# Mutating a helical minibinder against a Hyphomicrobiales response regulator

The target was a response regulator from Hyphomicrobiales, possibly a single domain of it: MPDPTPPHRPAILIVEDEPLLLMDAVDIVLDAGFKAYEATSAAQAIAILERADDIVLVFTDVQLAGGVDGLKLARMVRDRWPPIKLLVSSGRAVVREEDLPPAALFLPKPYRAGDVHRLLDRLLEIAR

The starting design was a 63-residue minibinder with three helices: MSKFSEEDLDLFRILDLLIEARASGETSSEAFEELYAVYERNKPRIFAAYREYREERRRARRR

The predicted pose of the binder on its target:
Amino acid sequence: MPDPTPPHRPAILIVEDEPLLLMDAVDIVLDAGFKAYEATSAAQAIAILERADDIVLVFTDVQLAGGVDGLKLARMVRDRWPPIKLLVSSGRAVVREEDLPPAALFLPKPYRAGDVHRLLDRLLEIAR
Amino acid sequence: MSKFSEEDLDLFRILDLLIEARASGETSSEAFEELYAVYERNKPRIFAAYREYREERRRARRR
């Protein structure tokens, strides 16, 4: 008999089209104790979501490749993977409430690692 | 011997500055555009090394 499945470490999928910012966000997520998947586009993010089963949250920028593909991604995640939580980041002012999926949290830029960690704790109900 | 050359360490400092500028929204200066061009020219070569450099820094902070 194979051993029991080891404790499953939850993963966060980070979606950011600028590779340096993606790397920075990955460090923040790893420091919080999560596994990290990386995507630079909505299409890449969807490919990962279709094959991975340990993603508990998608952390995405609103604007990907100069468009609002991050909002489209967030809606698709809500529709196709409803248990997955959503953290949405934007540097430009107005993301209208009707544009966000219900229960998604918003993280305005600029942000610090502590801001991310607090919102992850809220979304994932982590007791500290 | 350092795992990274002096030239690579200089590029890493540039990349650190680019991350900070992007996070703060200060991306319109001629200086930022020049630094970003350096990154783009070197991206295939330097990106993996910079990732390793950041991982080492992150682990050092946890000690």
């Amino acid at each position: 008999m194979p051993d029991p499945t080891p404790p499953h470490r939850p993963a966060i999928l980070i979606v950011e089209d600028e590779p340096l910012l993606l790397m920075d966000a990955v460090d923040i997520v790893l420091d919080a104790g999560f596994k990290a998947y990386e995507a630079t586009s909505a299409a890449q993010a969807i490919a990962i979501l279709e094959r991975a089963d340990d993603i508990v949250l998608v952390f995405t920028d609103v604007q990907l490749a100069g468009g609002v593909d991050g909002l489209k991604l967030a809606r698709m995640v809500r529709d196709r993977w409803p248990p997955i939580k959503l953290l949405v980041s934007s540097g430009r002012a107005v993301v209208r409430e009707e544009d966000l999926p219900p229960a998604a949290l918003f993280l305005p830029k600029p942000y610090r690692a502590g801001d991310v960690h607090r919102l992850l704790d809220r979304l994932l109900e982590i007791a500290r | 011997m350092s795992k990274f050359s002096e030239e690579d360490l200089d590029l890493f400092r540039i990349l650190d500055l680019l991350i900070e500028a992007r996070a703060s929204g200060e991306t319109s200066s001629e200086a930022f555009e020049e630094l970003y061009a350096v990154y783009e020219r070197n991206k295939p070569r330097i990106f993996a090394a910079y990732r390793e450099y950041r991982e080492e820094r992150r682990r050092a902070r946890r000690r």

The site centered on a helical stretch of the target, with hydrophobic P19, L20, L21, M23 and L30 set among acidic D24, D27 and D31. Target loop residues E18, K109, P110 and Y111 lay alongside. The binder's first two helices gathered around target L20, while its arginine-rich third helix ran past M23 and the aspartates.

All structures and binding changes here came from computation, not experiment. Each step was built on, and compared with, the best design up to that point, called the working design.

## Step 1: R22->K, A23->L, R62->H

Together, R22->K, A23->L and R62->H came out ahead in the prediction. Binder A23 had only grazed target P110, whereas leucine reached L21, K109, P110 and Y111. Binder K22 kept the arginine's contacts with target E18 and L21 and added a salt bridge to E18. Binder H62 hydrogen-bonded to target D31, although binder R58 lost its bridge there. Better hydrophobic filling and charge pairing could both have contributed, and all three mutations were kept.

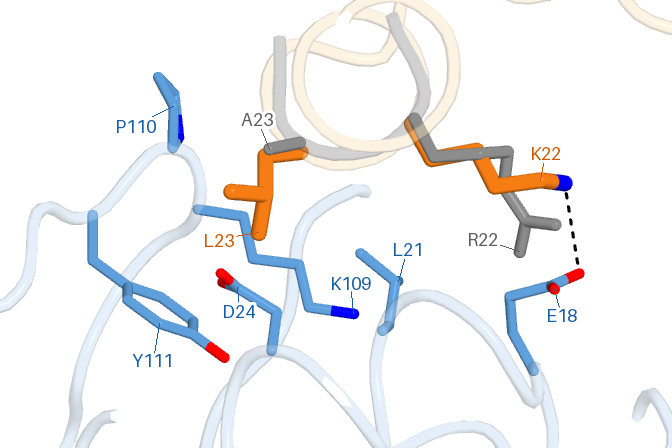
A23->L and R22->K near target E18, L21, K109, P110 and Y111, with old side chains in gray, new ones in orange and target residues in blue. The close-ups each come from a single predicted structure, whose polar contacts are dashed; the text goes by what most predictions agree on, which may be fewer bonds.

## Step 2: L23->A, R54->N

The pair L23->A and R54->N was computed to be unfavorable. Of the patch binder L23 had covered, alanine retained only target P110. Binder R54 had formed salt bridges with target D24 and D27, but the shorter, neutral asparagine merely rested against D27. Either loss could explain the result, and neither mutation was kept.

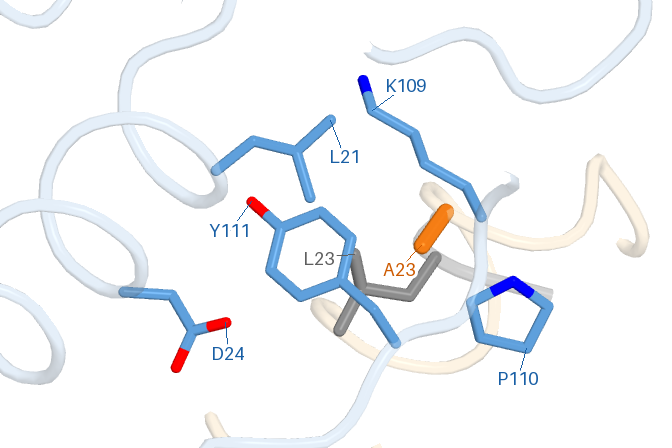
L23->A beside target L21, K109, P110 and Y111.

## Step 3: I19->L, K22->R

Making I19->L and K22->R was expected to hurt. Binder L19 still met target L20 and D24 and added L21, but binder L23 lost target P110. Binder R22 only brushed target E18 and L21, without lysine's salt bridge. Even these conservative swaps seemed to disturb the fit, so the working design stayed.

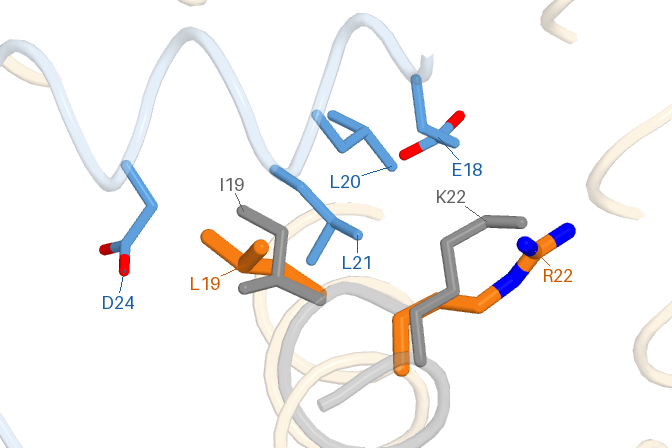
I19->L and K22->R near target E18, L20, L21 and D24.

## Step 4: I19->R, L23->Q

I19->R with L23->Q fell far behind in the prediction and was discarded. The binder could not be placed reliably, leaving no new contacts to interpret. Its I19 and L23 had covered target L20 and the L21/P110/Y111 patch, so polar replacements probably removed much of the hydrophobic anchoring.

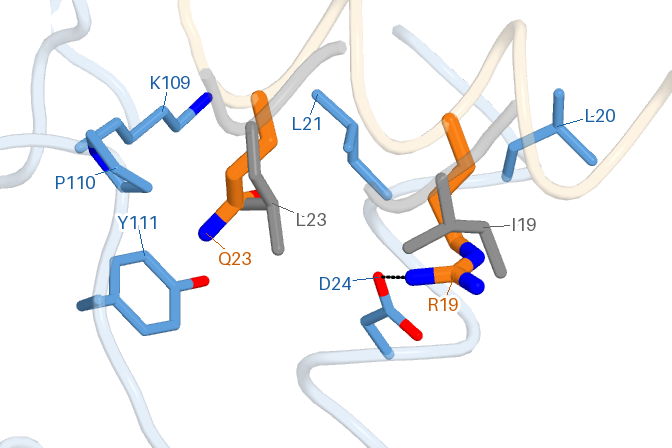
L23->Q and I19->R near target L20, L21, D24, P110 and Y111.

## Step 5: L15->P, L23->F

Introducing L15->P and L23->F was predicted to diminish binding sharply, and no dependable pose emerged. Binder L15 had touched target L20 from within the first helix, where proline would break backbone hydrogen bonding. Phenylalanine may also have been too bulky for leucine's place beside target P110. The causes could not be separated, and both mutations were dropped.

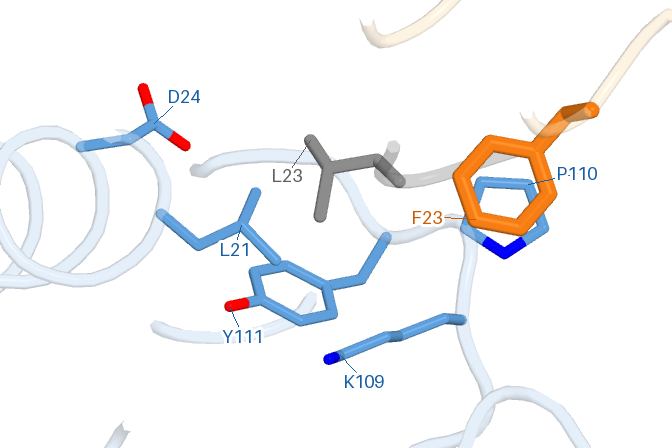
L23->F overlaid on the earlier pose, near target L21, K109, P110 and Y111.

## Step 6: S24->A, N42->D

S24->A plus N42->D was computed to be favorable and entered the working design. Binder position 24 skimmed target P110 before and after, loop position 42 had no lasting target contact, and binder L15 eased away from target L20. These contacts did not explain the gain, though alanine's preference for helices might have steadied the binder.

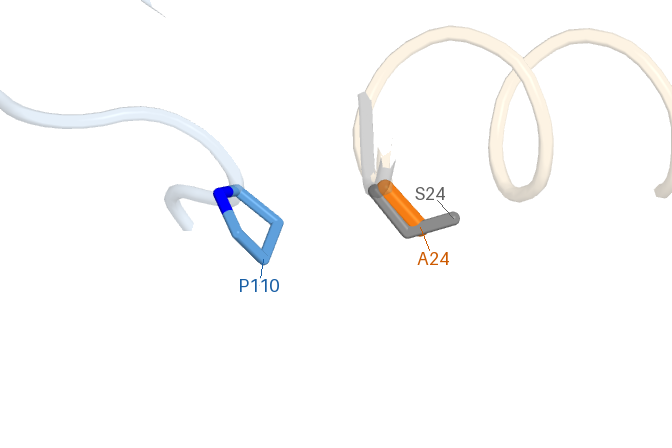
S24->A next to target P110.

## Step 7: L23->A, R54->Q, E55->D

The combination of L23->A, R54->Q and E55->D came out behind in the prediction and was set aside. Binder A23 hardly reached the target patch that leucine had filled. Binder Q54 lost arginine's bridges to target D24 and D27, and position 55 remained off the interface. A new bridge from binder R61 to target D27 apparently could not compensate. As in step 2, positions 23 and 54 changed together, leaving their shares unknown.

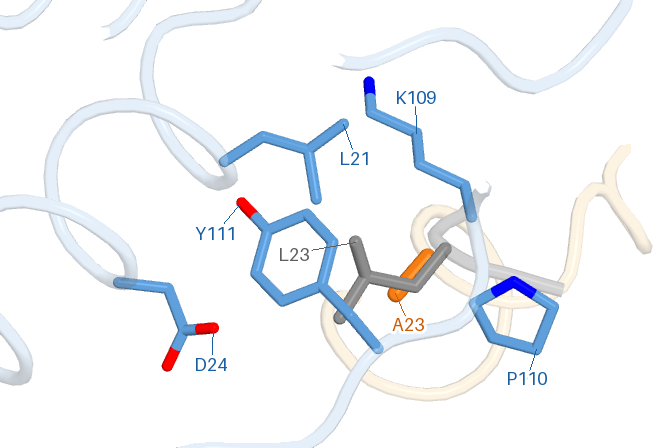
L23->A facing target L21, K109, P110 and Y111.

## Step 8: S2->K, F47->R

With S2->K and F47->R, binding was predicted to diminish. Binder position 2 had no regular target contact in either form. Binder F47 had lain across target P19, L20 and M23, while arginine held only M23, and binder L23 also slipped off target P110. Reduced hydrophobic coverage was a plausible cause, and the pair was dropped.

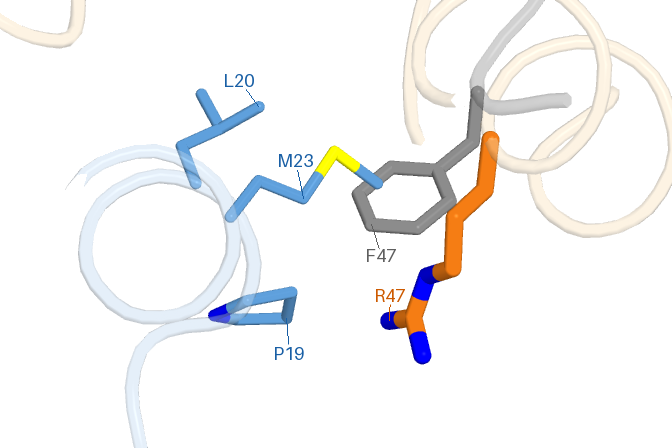
F47->R near target P19, L20 and M23.

## Step 9: F47->R

On its own, F47->R was also expected to hurt, and the working design was unchanged. This time the binder's arginine touched just target P19, giving up L20 and M23. In this background, the aromatic ring appeared to suit that nonpolar surface better than a flexible, charged chain.

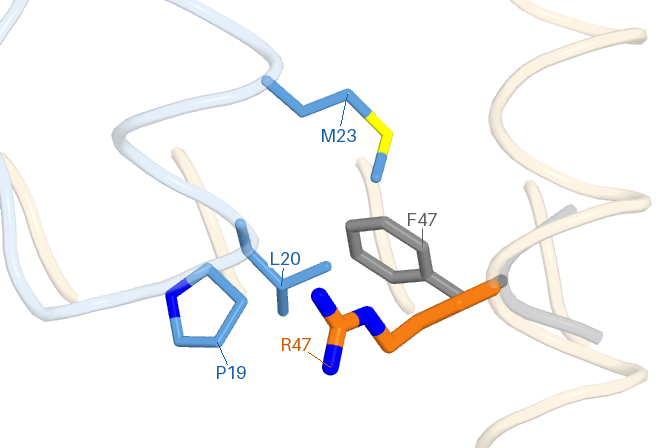
The single mutation F47->R beside target P19, L20 and M23.

## Step 10: L15->V, F47->R, E56->N

L15->V, F47->R and E56->N were jointly predicted to boost binding, and all were carried forward. Binder R47 now lay against target L20 and M23. Binder V15 lightly touched the same residues, where leucine had only brushed L20, and position 56 stayed clear of the target. Binder K22 gained contact with target L20 as binder Y50 lost it. Since F47->R alone had been unfavorable, one or both companions presumably changed or offset its effect.

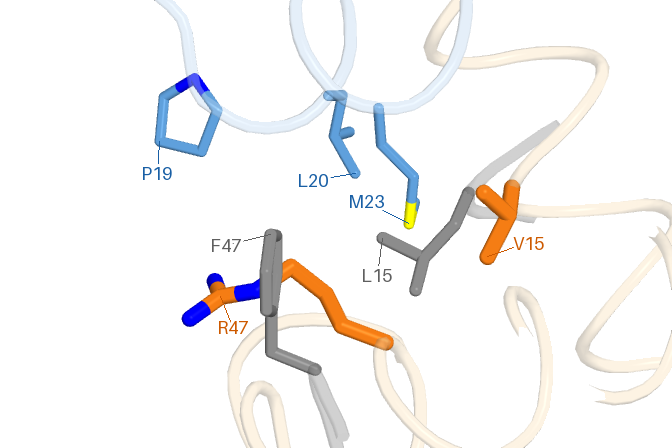
F47->R and L15->V around target P19, L20 and M23.

## Step 11: R57->L

R57->L came out ahead in the prediction and joined the working design. Neither side chain consistently met the target, and binder R47 lost target L20, so the contacts offered no explanation. Removing a charge from this arginine-crowded helix may have eased repulsion within the binder.

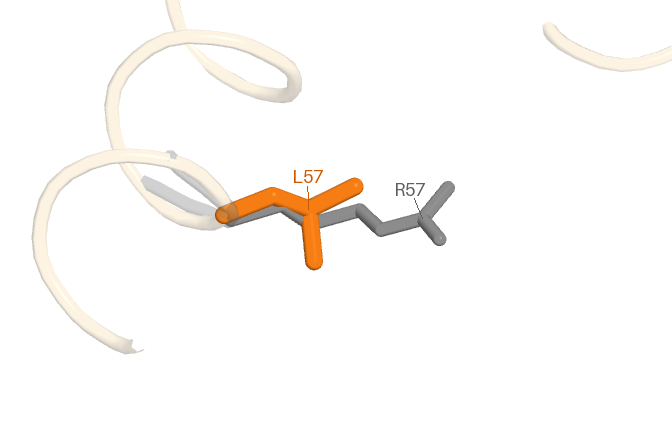
R57->L, with no target residue close enough to draw.

## Step 12: I19->V, R51->L, R58->Q

Combining I19->V, R51->L and R58->Q was computed to be strongly unfavorable. Binder V19 preserved the contacts with target L20 and D24. Binder L51 touched target M23, V26 and D27 but gave up the bridge to E38, which binder R47 took over. Binder Q58 hydrogen-bonded to target D31, losing arginine's D27 bridge and L30 contact. Removing positive charge opposite an acidic surface was a likely cost, though valine's smaller size could also have mattered. None was retained.

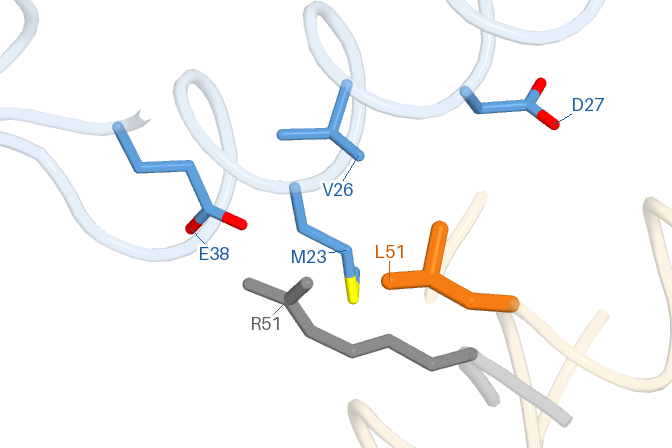
R51->L near target M23, V26, D27 and E38.

## Step 13: E34->A, Y36->F

E34->A and Y36->F left predicted binding essentially unchanged and were not adopted. Binder Y36 had hydrogen-bonded to target E18 at the start, but by now neither position had a persistent target contact, which may explain the tolerance. Binder R47 lost its contact with target P19 at no evident cost.

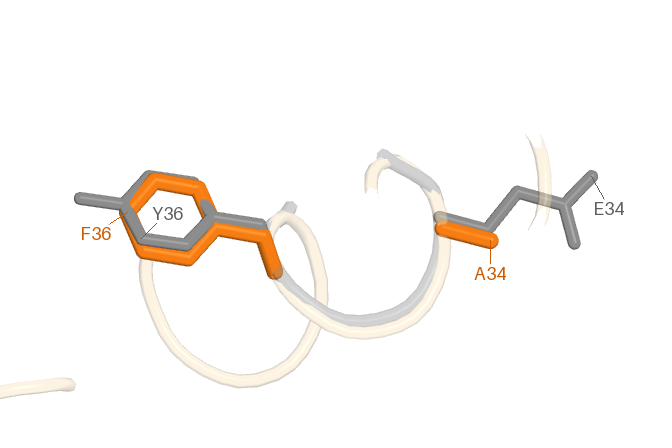
Y36->F and E34->A, with no target residue near enough to show.

## Step 14: I19->S, L23->F, R51->Q

The set I19->S, L23->F and R51->Q was expected to hurt badly. It gave no trustworthy pose and was discarded. Serine removed the binder's hydrophobic bulk over target L20, glutamine could not reproduce the salt bridge to target E38, and phenylalanine again may have crowded the P110 patch. Any of these could have contributed.

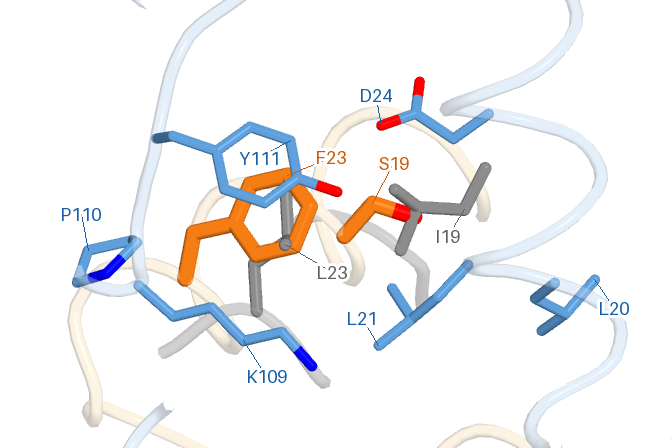
L23->F and I19->S superimposed on the earlier pose, near target L20, L21, D24, P110 and Y111.

## Step 15: S29->T

For S29->T, the prediction came out far behind, so serine stayed. This binder loop position had no stable target contact either way. Binder R47 lost target P19, but that had been harmless in step 13, leaving the drop unexplained by contacts. Threonine's branched side chain might have disturbed the loop leading into the second helix.

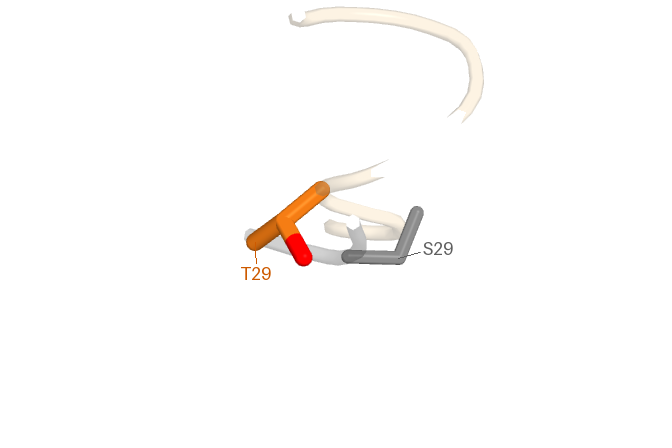
S29->T with the old binder laid onto the new pose and no target residue close enough to draw.

## Step 16: E55->A, R63->Q

E55->A together with R63->Q was expected to help, and both were kept. Neither binder position engaged the target before or after. Binder R51 lost its bridge to target E38, and binder R47 no longer nestled against target P19. Any benefit was probably indirect, perhaps from alanine stabilizing the third helix.

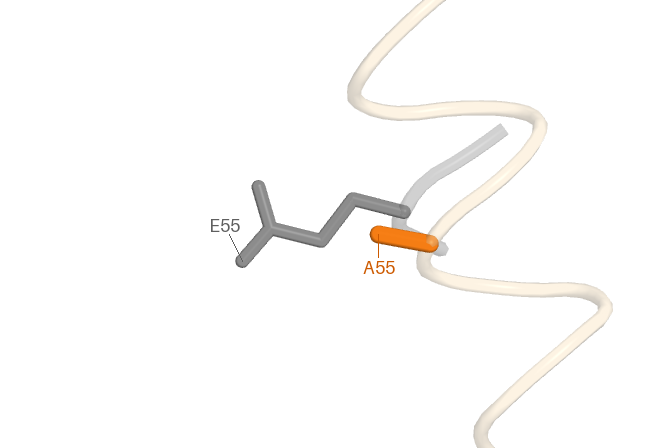
E55->A, with no target residue within drawing range.

## Step 17: R47->E

The charge reversal R47->E was computed to be roughly neutral, so the working design kept arginine. Binder E47 retained contact with target M23 but lost the hydrogen bond to target P19's backbone. Meanwhile binder R51 regained target E38 and binder Y36 met target L20, possibly compensating. Positive charge at position 47 seemed dispensable here.

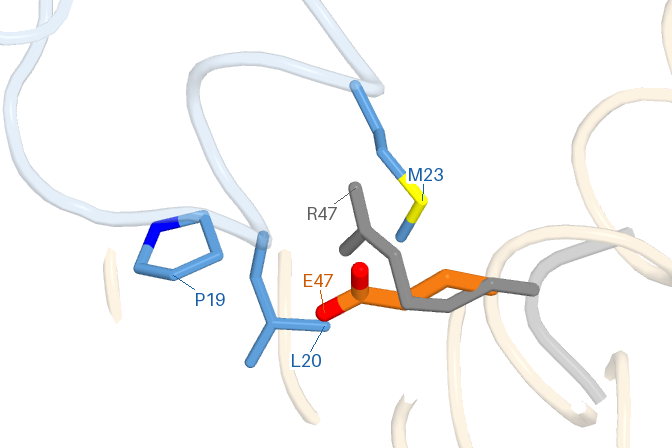
R47->E beside target P19, L20 and M23.

## Step 18: K22->Q, R54->E

Pairing K22->Q with R54->E was predicted to diminish binding greatly, with no reliable placement of the binder. Binder K22 had formed a salt bridge with target E18, and binder R54 with target D27. Glutamine removed one charge pair and glutamate likely made the other repulsive. Neither mutation was kept.

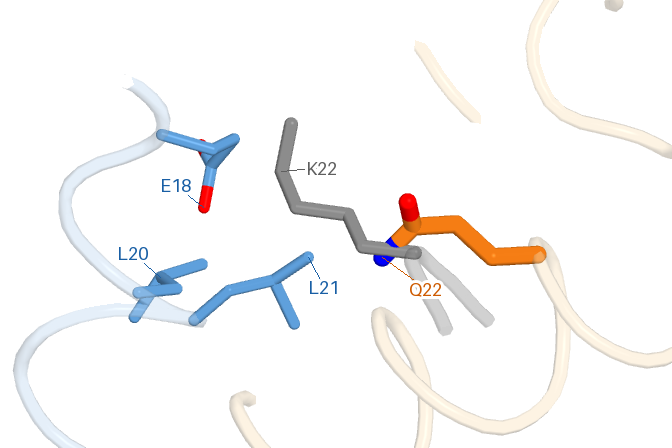
K22->Q overlaid on the earlier pose, near target E18, L20 and L21.

## The final design and what the target wants

The best design overall came from step 16. It finished far ahead of the start in the prediction, with a confidently modelled interface: MSKFSEEDLDLFRIVDLLIEAKLAGETSSEAFEELYAVYERDKPRIRAAYREYRANLRRARHQ

It carried L15->V, R22->K, A23->L, S24->A, N42->D, F47->R, E55->A, E56->N, R57->L, R62->H and R63->Q.

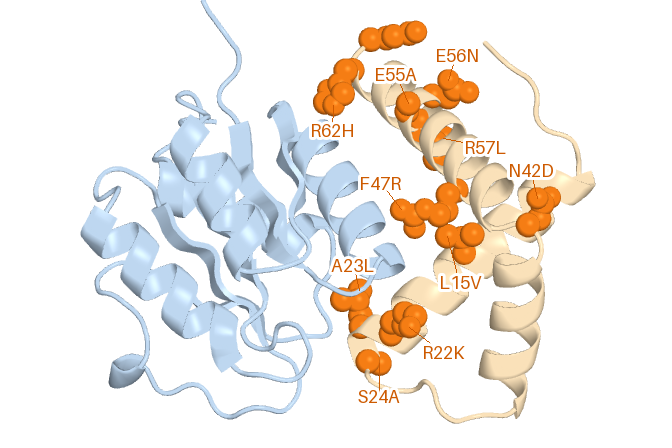
The final complex, with the target in pale blue, the binder in pale orange and side chains that differ from the start as orange spheres.

The predictions favored a hydrophobic center flanked by positive charge. Binder L18, I19 and Y39 covered target L20, while binder L23 filled the patch formed by target L21, K109, P110 and Y111. Medium-sized aliphatic side chains looked best at binder positions 19 and 23, although neither was mutated alone. Binder R47, Y50 and R51 lay against target M23, with the preference at 47 depending on the surrounding sequence.

For the acidic residues, the predictions favored binder K22 opposite target E18, binder R54 and R58 opposite target D27, and binder R61 and hydrogen-bonding H62 opposite target D31. They disfavored combinations that put polar residues at binder position 19, put small, polar or aromatic ones at 23, introduced proline into the first helix, or removed or reversed the charges at 22, 54 and 58. Positions off the interface also mattered, with leucine favored over arginine at binder position 57 and serine strongly favored over threonine at 29.